# Gripping a Surface That Is Both Charged and Greasy

How can a small protein hold a surface where lysines, arginines and glutamates sit among methionines and leucines? Greasy side chains want to be covered by other greasy ones, while charged ones want an opposite charge or water. A binder here must serve both needs within a few helical turns.

The target is the bacterial methylene-tetrahydrofolate reductase C-terminal-like domain-containing protein. The binder is a 79-residue minibinder.

Target sequence: MIVAERKPLEQIEGMIEGMQKILVAGCGTCVAVCMAGGEKEVEILAAQLRMRAKLKGIQRTVDEITVTRQCDREYLDQLAKYVGQYDAVVSTACGAGVQFLAERYDDKIVLPALNTLFIGVAEGPGQWSQRCMACEDCILDQTGGICPMTICAKNLLNGPCGGTNHGKCEVGDDRDCAWTLIYRKLEKLGRLDYMRKIQPPKDYSVMTKPGRYSHEAYEEAEKKEDKE

Starting binder sequence: NLLVEILRERYRRSGGSKDFFMEMSEDELIDIFEEKVEENGLSEEEADELFMRLLEFMTDYHYYTERFGMNFEQVVKRL

This is the structural model for those sequences.
């Protein structure tokens, strides 16, 4: 999931300074699962903004809506009959959803309520960790499903640095050595021969440029439809 | 602890509801807060800080009750 965190209330309050009609728009997918921007989190934020305005003597209306996901045009279209009534939309989506909302309603002020953090997983109650960097060249088949790019502090692609101390990384912070974990997993799976494979250097420029992707099946279907 | 006093009074008025923040009238919460500010002679700055802590507790209470299954007393003890 995309993991995100709510901005401090004071920062969000500063974004709407001088505005009277606010719509808080939630996203019911990734940010709902990480408890940052789903329907319940929207209800809490809207209540916080209303109570803060009342205490300050500010005349403000704060309404709420949550769509299944803001990174999808079909769900964003559901906002069309509401958006015109407001001075701004405060979105609790990840950065991709916020941008897509602002694109769809290009005459509206759209404001972010969250900071987008990473692609990750739930470790336990209230705890999330990064597991992917969108490197475009996944090698998890060769590492027993353990990513050296996200887990190794040195990002080593071709085995350990030799600084392991009882399965812990020499960098510190009680961090597991990624390559010790990979070795143990490959041993358990009977796939230790993968430790001898040499990985080429990663092309890190893919993480600094906007990506695009088209599915071949949909491209072929589109070409046939256009000719018909 | 003045924050805890406000939270307990609101919780009591809700009849002990798990979702007592969202089931309450916002004006009632503000009234409880303003009464405690006056009773304790808080400065404008002290009152503003206390209210921000009260609002931050709404977020924390949501996380602790929904993810950890904590009840009101368990969450308040962390204050």
């Amino acid at each position: 999931m995309i993991v995100a965190e709510r901005k401090p209330l004071e920062q969000i309050e500063g974004m709407i300074e001088g505005m009277q009609k606010i719509l808080v728009a939630g996203c019911g997918t990734c940010v709902a699962v990480c408890m940052a921007g789903g329907e319940k989190e929207v209800e809490i934020l809207a209540a916080q903004l209303r109570m803060r305005a009342k205490l300050k003597g500010i005349q403000r209306t704060v309404d709420e809506i949550t769509v299944t996901r803001q990174c999808d045009r079909e769900y964003l279209d559901q906002l069309a009959k509401y958006v015109g009534q407001y001075d701004a939309v405060v979105s609790t989506a990840c950065g991709a959803g916020v941008q897509f909302l602002a694109e769809r309603y290009d005459d509206k002020i759209v404001l972010p309520a969250l900071n987008t953090l990473f692609i990750g997983v739930a470790e336990g109650p209230g705890q999330w960790s990064q597991r992917c960097m969108a490197c475009e060249d996944c090698i998890l088949d060769q590492t027993g499903g353990i990513c050296p790019m996200t887990i190794c502090a040195k990002n080593l692609l071709n085995g350990p640095c030799g600084g392991t101390n009882h399965g812990k990384c020499e960098v510190g912070d009680d961090r597991d050595c990624a390559w010790t974990l990979i070795y143990r997993k490959l041993e358990k799976l009977g796939r230790l021969d993968y430790m001898r494979k040499i990985q080429p250097p990663k092309d890190y420029s893919v993480m600094t440029k906007p990506g695009r992707y088209s599915h071949e099946a949909y491209e072929e279907a589109e070409k046939k439809e256009d000719k018909e | 602890n003045l924050l805890v006093e406000i939270l307990r009074e609101r919780y009591r008025r809700s009849g002990g509801s798990k979702d007592f923040f969202m089931e309450m009238s916002e004006d009632e919460l503000i009234d409880i807060f303003e009464e405690k500010v006056e009773e304790n002679g808080l400065s404008e700055e002290e009152a503003d800080e206390l209210f921000m802590r009260l609002l931050e507790f709404m977020t924390d209470y949501h996380y602790y009750t929904e993810r950890f299954g904590m009840n009101f007393e368990q969450v308040v003890k962390r204050l």

The complexes and the verdicts on them are all computed; nothing here was measured. Whether any of these designs really binds is unknown. Each candidate edits the running best, and replaces it only if the calculation favors the change.

In the starting model, two binder helices cover the site. Helix 2 sets E26 and D27 near target R50 and K54, and I30 and F33 near target M51 and L55. Helix 3 runs from D48, near target R52, past L55 and M58 to H62, R67 and F68, near target M35 and P125.

## Helix 3, from target R52 to target P125

Q: Binder E34 packs on target L55, and binder F68 packs on target P125. What happens with E34D + F68W?

A: The pair is predicted to be harmless, with no real change, so the running best stays as it is. D34 is shorter and only grazes target L55. W68 still packs on target P125 and adds a side-chain hydrogen bond to that residue's backbone. The small loss and the small gain may offset each other.

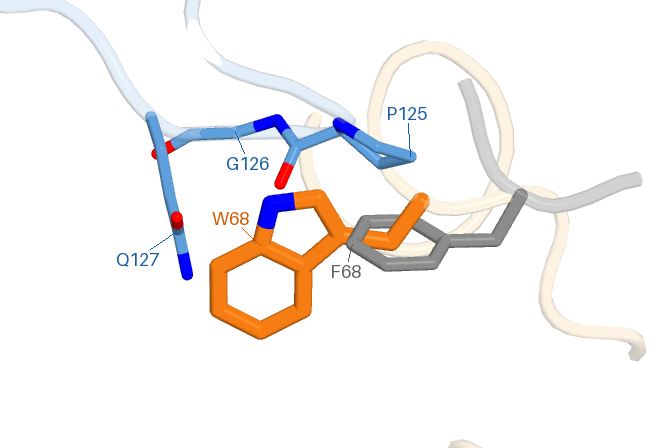
Close-up of F68W near target P125, G126 and Q127, with the old side chain in gray, the new one in orange and the target residues in blue. In every panel, a dashed line is a polar contact in that particular model; the discussion ignores those that don't recur across predictions.

Q: Binder F51 packs on target M51, R52 and L55. Binder L55 packs on target L9 and Q48, and its backbone hydrogen-bonds to Q48. What does F51Y + L55T do?

A: The modelled interface stays about level, and neither edit is carried forward. Y51 keeps the packing and adds side-chain hydrogen bonds to the backbone of target Q48 and R52. T55 keeps all of L55's contacts. Elsewhere, binder E26 loses its salt bridge with target K54, and binder M52 no longer touches target R52. The new polar contacts may only make up for these losses.

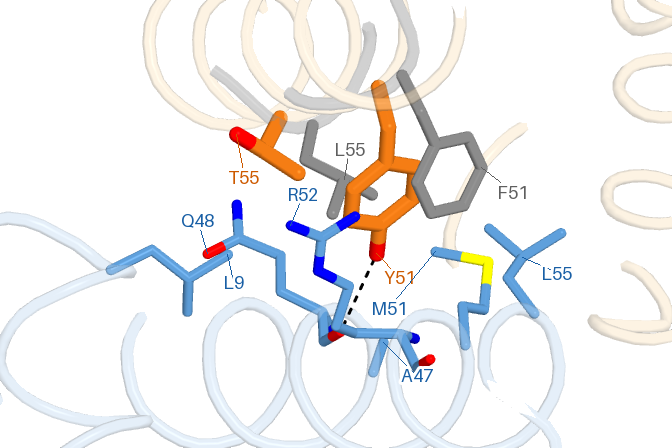
Close-up of F51Y and L55T with target L9, A47, Q48, M51, R52 and L55.

Q: Binder M52 packs on target L9 and R52, while S17 lies in a loop with no steady contact. How does S17L + M52D fare?

A: The modelled interface improves plainly, and both edits join the running best. D52 gives up the packing on target L9 and forms a salt bridge with target R52, though binder D48 loses its own bridge to that arginine. An acid facing an arginine is a natural match, which may explain the gain. L17 touches nothing steadily, but its share remains untested.

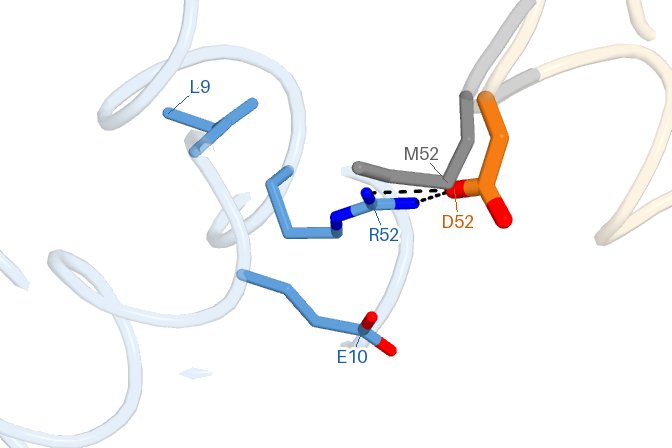
Close-up of M52D with target L9, E10 and R52.

## Helix 2 and the basic stretch of the target

Q: Binder E26 packs on target A47, R50 and M51 and bridges to R50 and K54. Binder Y63 packs on target G126 and hydrogen-bonds to its backbone, and binder E66 grazes target M35. What follows from E26L + Y63V + E66V?

A: The calculation strongly disfavors this candidate, and the running best stands. L26 still packs on target A47 and M51 but loses both salt bridges. V63 loses the hydrogen bond and only grazes target M35, and V66 touches nothing steadily. Leaving two basic target residues without their acidic partner is a likely cause, though three edits came together.

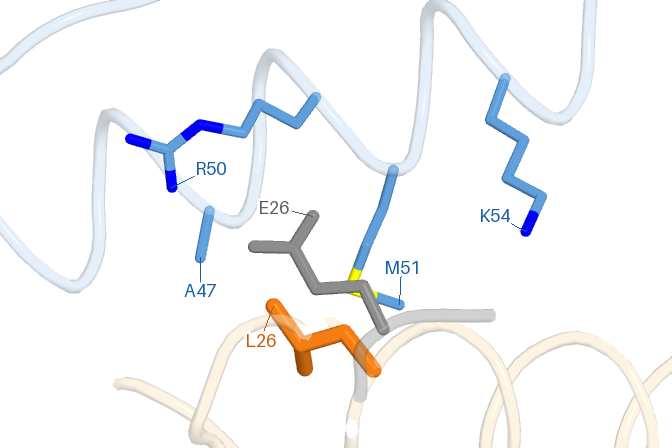
Close-up of E26L with target A47, R50, M51 and K54.

Q: Binder I30 packs on target M51 and K54, and binder E56 has no steady contact. Is I30E + E56Q an improvement?

A: No, the modelled interface deteriorates, and the edits are dropped. E30 keeps the packing and gains a salt bridge with target K54, but binder E26 loses its bridge to the same lysine. One bridge seems merely to replace another, at the cost of a greasy side chain beside target M51. Q56 makes no steady contact either.

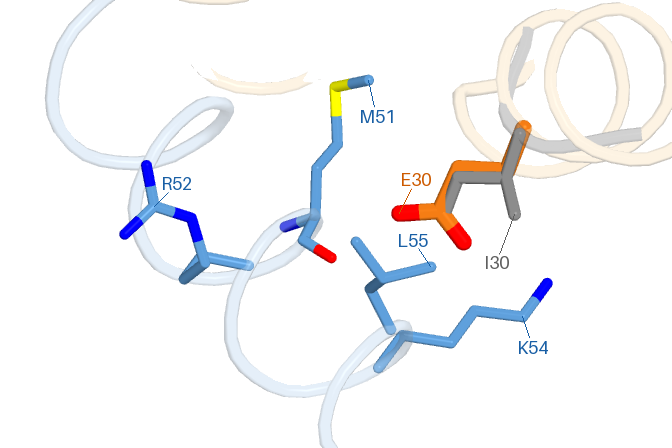
Close-up of I30E with target M51, R52, K54 and L55.

## The stretch of helix 3 facing target M35, E41 and Q48

Q: Binder H62 packs on target M35, K40, E41 and I44 and hydrogen-bonds to E41. Binder R67 packs on target M35 and P125 and hydrogen-bonds to the backbone of G124, and F68 packs on P125. What does H62G + R67K + F68R do?

A: It is predicted to be harmful, and the running best is kept. G62 only grazes target M35, K67 keeps M35 alone, and R68 only grazes P125. Binder E66 now packs on target K40, but binder D52 sits close to target E10, a like charge. The broad loss of contact is a plausible reason; no single edit can be blamed.

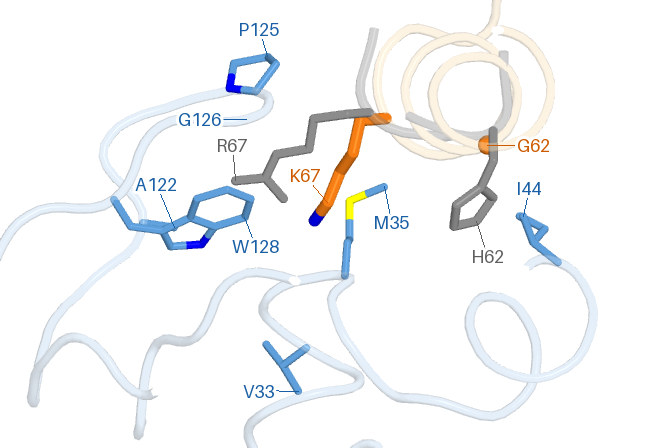
Close-up of R67K and H62G with target V33, M35, I44, A122, P125, G126 and W128.

Q: Binder M58 packs on target A47, Q48 and M51, one turn before H62. What becomes of M58W + H62E?

A: The modelled interface deteriorates sharply, so nothing is carried forward. The model no longer places this candidate reliably, so its new contacts cannot be read. One plausible factor is charge, since E62 would put an acid where H62 met target E41. The much bulkier W58 may matter as well.

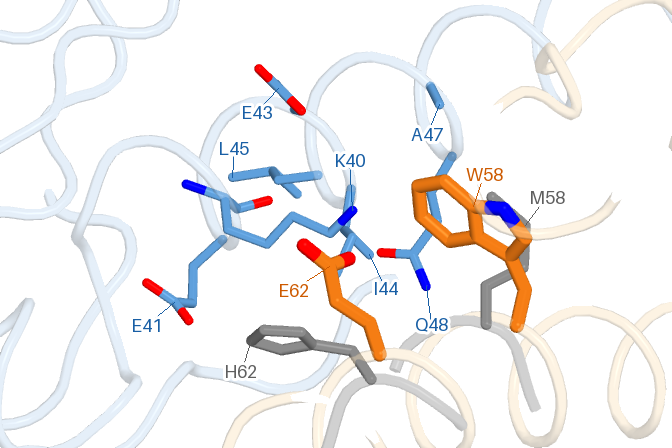
M58W and H62E laid onto the earlier design's pose, with target K40, E41, E43, I44, L45, A47 and Q48.

## Both helices around target M51 and L55

Q: Binder D27 bridges to target K54. Binder L55 now packs on target L9, Q48, M51 and R52, with its backbone hydrogen-bonded to Q48. What is the effect of D27N + L55P?

A: A large loss is predicted, and the running best is unchanged. Again the placement is too uncertain for the new contacts to be trusted. Proline commonly disrupts a helix, and position 55 lies within helix 3, so that is a reasonable suspicion. N27 also lacks the charge that paired with target K54, and the two effects are not separated.

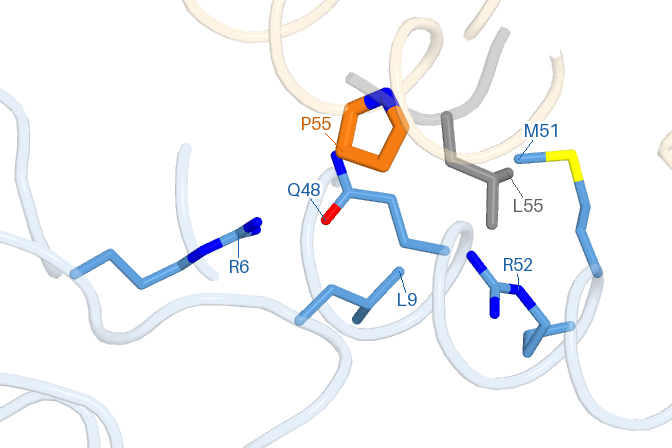
Close-up of L55P with target R6, L9, Q48, M51 and R52.

Q: Binder L29 packs on target M51, I30 on target M51 and K54, and D48 no longer has a steady contact. How does L29E + I30V + D48S turn out?

A: The calculation disfavors it plainly, and all three edits are left behind. E29 still packs on target M51, V30 trades target K54 for L55, and S48 touches nothing steadily. Binder E34 even gains packing on target L55. Contact is therefore not what is missing; a charged side chain against a methionine may simply be a poorer match than leucine.

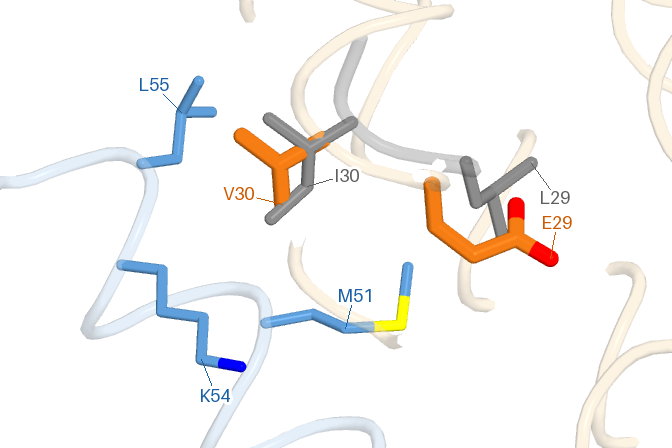
Close-up of I30V and L29E with target M51, K54 and L55.

Q: Binder F33 packs on target L55, and binder F68 on target P125. What does F33S + F68I do?

A: The modelled interface gets much worse, and the running best remains. S33 loses its steady contact, while I68 still packs on target P125. Binder I30 picks up target L55, but binder F51 loses target M51 and binder L55 loses packing on target Q48. A small polar serine probably cannot cover a leucine as phenylalanine does, although F68I is not cleared.

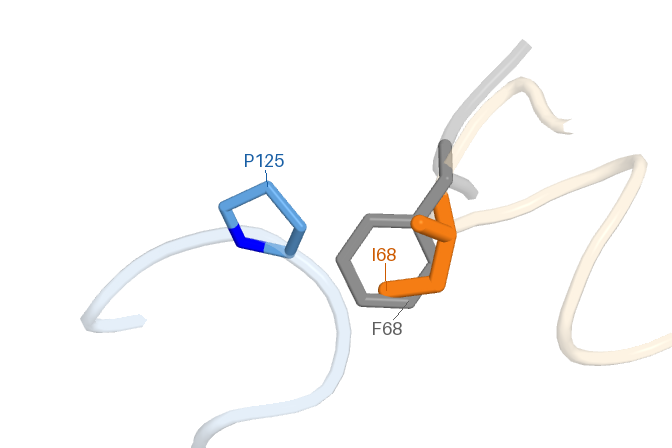
Close-up of F68I with target P125.

Q: Binder F51 packs on target M51 and L55, and M58 on target A47, Q48 and M51. Does F51W + M58S help?

A: It is predicted to be strongly harmful and is not adopted. W51 keeps both of F51's contacts. S58 gains a hydrogen bond to target Q48 but gives up the packing, and binder L55 loses target L9. The lost greasy cover at position 58 is the likelier cause, though the tryptophan came with it.

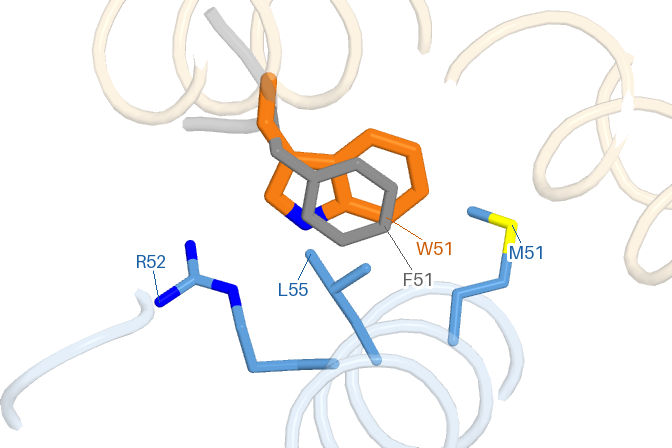
Close-up of F51W with target M51, R52 and L55.

Q: Binder E26 has its two salt bridges, and binder L55 its four packing partners. What does E26A + L55F do?

A: The calculation disfavors this pair heavily, and neither edit is kept. The modelled placement is unreliable, so the new contacts say nothing firm. Alanine carries no charge to offer target R50 and K54, which is a plausible reason. The larger F55 may add to the trouble.

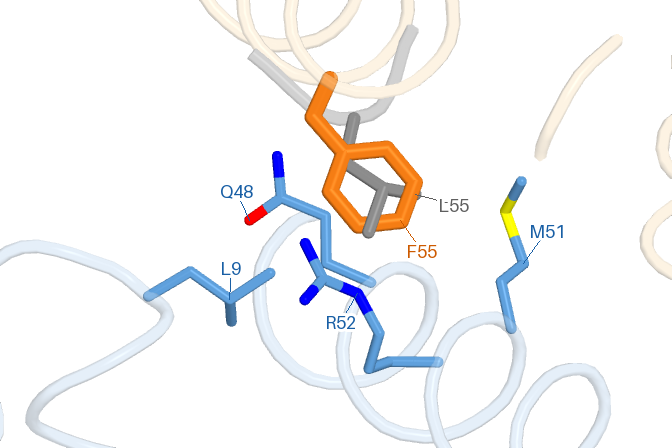
Close-up of L55F with target L9, Q48, M51 and R52.

Q: What if binder E26 becomes a polar but neutral residue, and F33 does too, in E26N + F33Q?

A: The modelled interface again deteriorates sharply, and the running best holds. N26 packs only on target M51, without either salt bridge or the contacts to A47 and R50. Q33 has no steady contact where F33 packed on target L55. Polarity alone does not appear to replace a full charge or an aromatic ring, but the two losses are not separated.

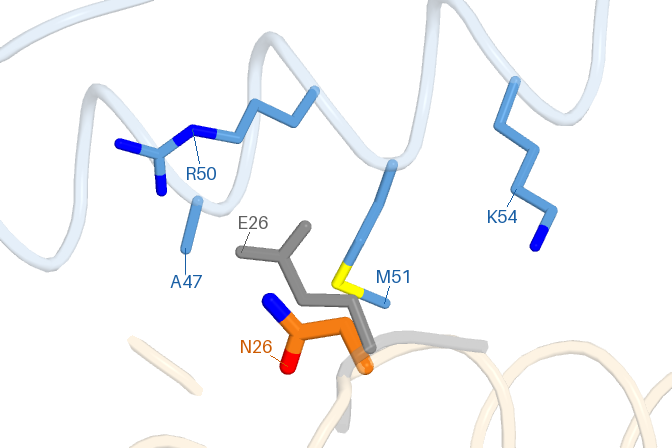
Close-up of E26N with target A47, R50, M51 and K54.

## The end of helix 3, beside target M35 and P125

Q: Binder R67 packs on target M35 and P125 and hydrogen-bonds to the backbone of G124, while M70 has no steady contact. What does R67L + M70E do?

A: This candidate is favored by a plain margin, and both edits enter the running best. L67 gives up the hydrogen bond, keeps target M35 and P125, and adds G126. A greasy side chain plausibly suits this methionine and proline better than a charged one. E70 still has no steady contact, so any effect it has is unexplained.

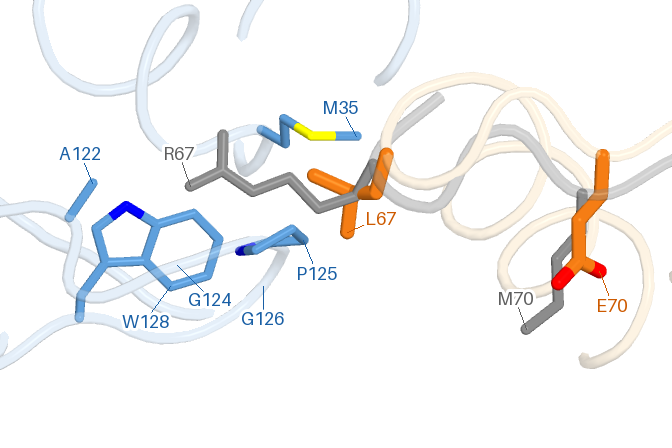
Close-up of R67L and M70E with target M35, A122, G124, P125, G126 and W128.

Q: Binder H62 has its four packing partners and its hydrogen bond to target E41. Binder Y63 packs on target M35 and hydrogen-bonds to its backbone, and F21 has no steady contact. What comes of F21L + H62Y + Y63K?

A: The set is predicted to be helpful, a plain gain, and all three edits are carried forward. Y62 keeps every contact H62 had, including the hydrogen bond. K63 only grazes target M35, and L21 touches nothing steadily. The listed contacts do not explain the gain.

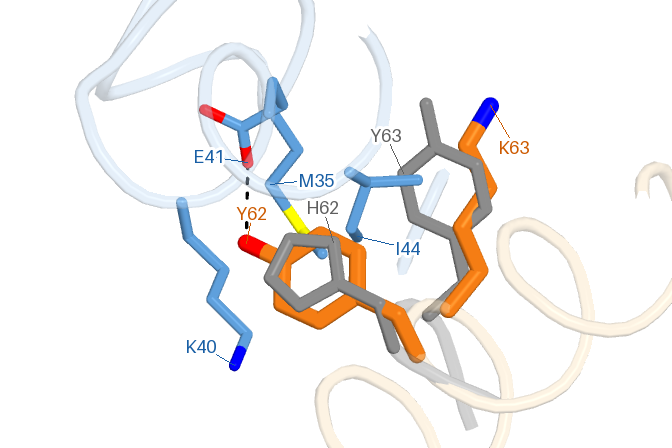
Close-up of H62Y and Y63K with target M35, K40, E41 and I44.

Q: Now two of those edits are reversed while K63 stays. What does L21F + Y62H do?

A: The modelled interface deteriorates plainly, so L21 and Y62 remain. H62 makes the same contacts as Y62, and binder F51 even gains target R52, so contacts again give no reason. The result does suggest that L21 and Y62, together, support the running best when K63 is present. Which of them matters more stays open.

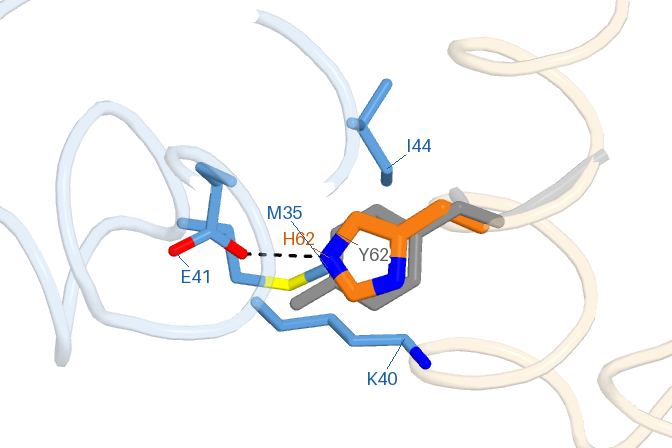
Close-up of Y62H with target M35, K40, E41 and I44.

## The middle of helix 3, over target L9 and Q48

Q: Binder L55 packs on target L9, Q48, M51 and R52, and binder T59 hydrogen-bonds to Q48. How does L55E + T59I fare?

A: It is predicted to be very harmful, and the running best stands. E55 keeps the backbone hydrogen bond and gains a salt bridge with target R52, but loses target L9 and M51. I59 loses its hydrogen bond and only grazes target R6, I44 and Q48. Binder D19 also ends up near target E43, a like charge. The salt bridge probably does not repay the lost greasy and polar contacts.

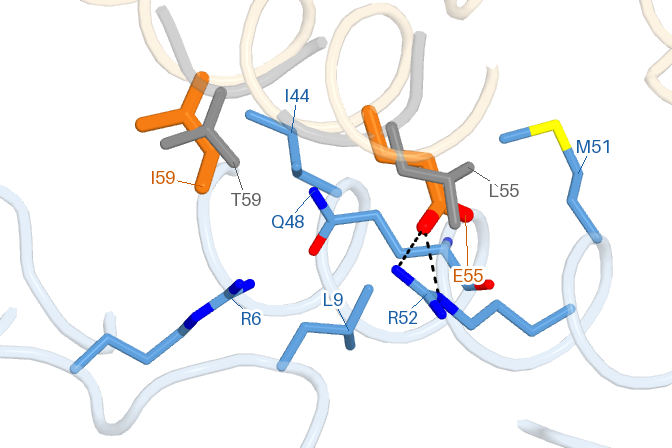
Close-up of L55E and T59I with target R6, L9, I44, Q48, M51 and R52.

## What this target wants from a binder

The overall best is the design carrying S17L, F21L, M52D, H62Y, Y63K, R67L and M70E, and the calculation favors it over the start by a large margin.

Final binder sequence: NLLVEILRERYRRSGGLKDFLMEMSEDELIDIFEEKVEENGLSEEEADELFDRLLEFMTDYYKYTELFGENFEQVVKRL

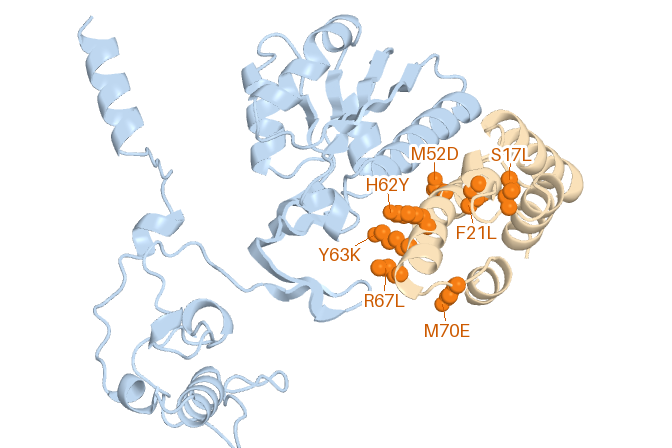
The whole final complex, with the target in pale blue, the binder in pale orange and the side chains that differ from the start as orange spheres.

The predictions favor acids facing the target's basic residues. Binder E26 spans target R50 and K54, and replacing it with leucine, alanine or asparagine always came with a large loss, though always alongside other edits. D27 pairs with target K54, and D52 with target R52.

Between the charges, they favor greasy cover. L29, I30, F33 and M58 lie over target M51, L55 and their neighbors, and no edit tried at these positions was part of a gain. Position 51 looks suited to an aromatic: tyrosine came through level, while tryptophan was tested only beside the loss of M58. At position 55, leucine is the safest choice. Threonine was harmless in the starting design, but proline, phenylalanine and glutamate all came with large losses.

Toward the end of helix 3, tyrosine at 62 and leucine at 67 belong to favored sets, and F68 covers target P125. Tryptophan at 68 was harmless in its pair, while arginine and isoleucine appeared only in losing sets.

What the predictions advise against is removing the acid at 26, putting small or polar residues at 33 or 58, and adding charge at 29, 30 or 55, even where it gains a salt bridge. Most edits were tested together, so these are leads rather than proofs.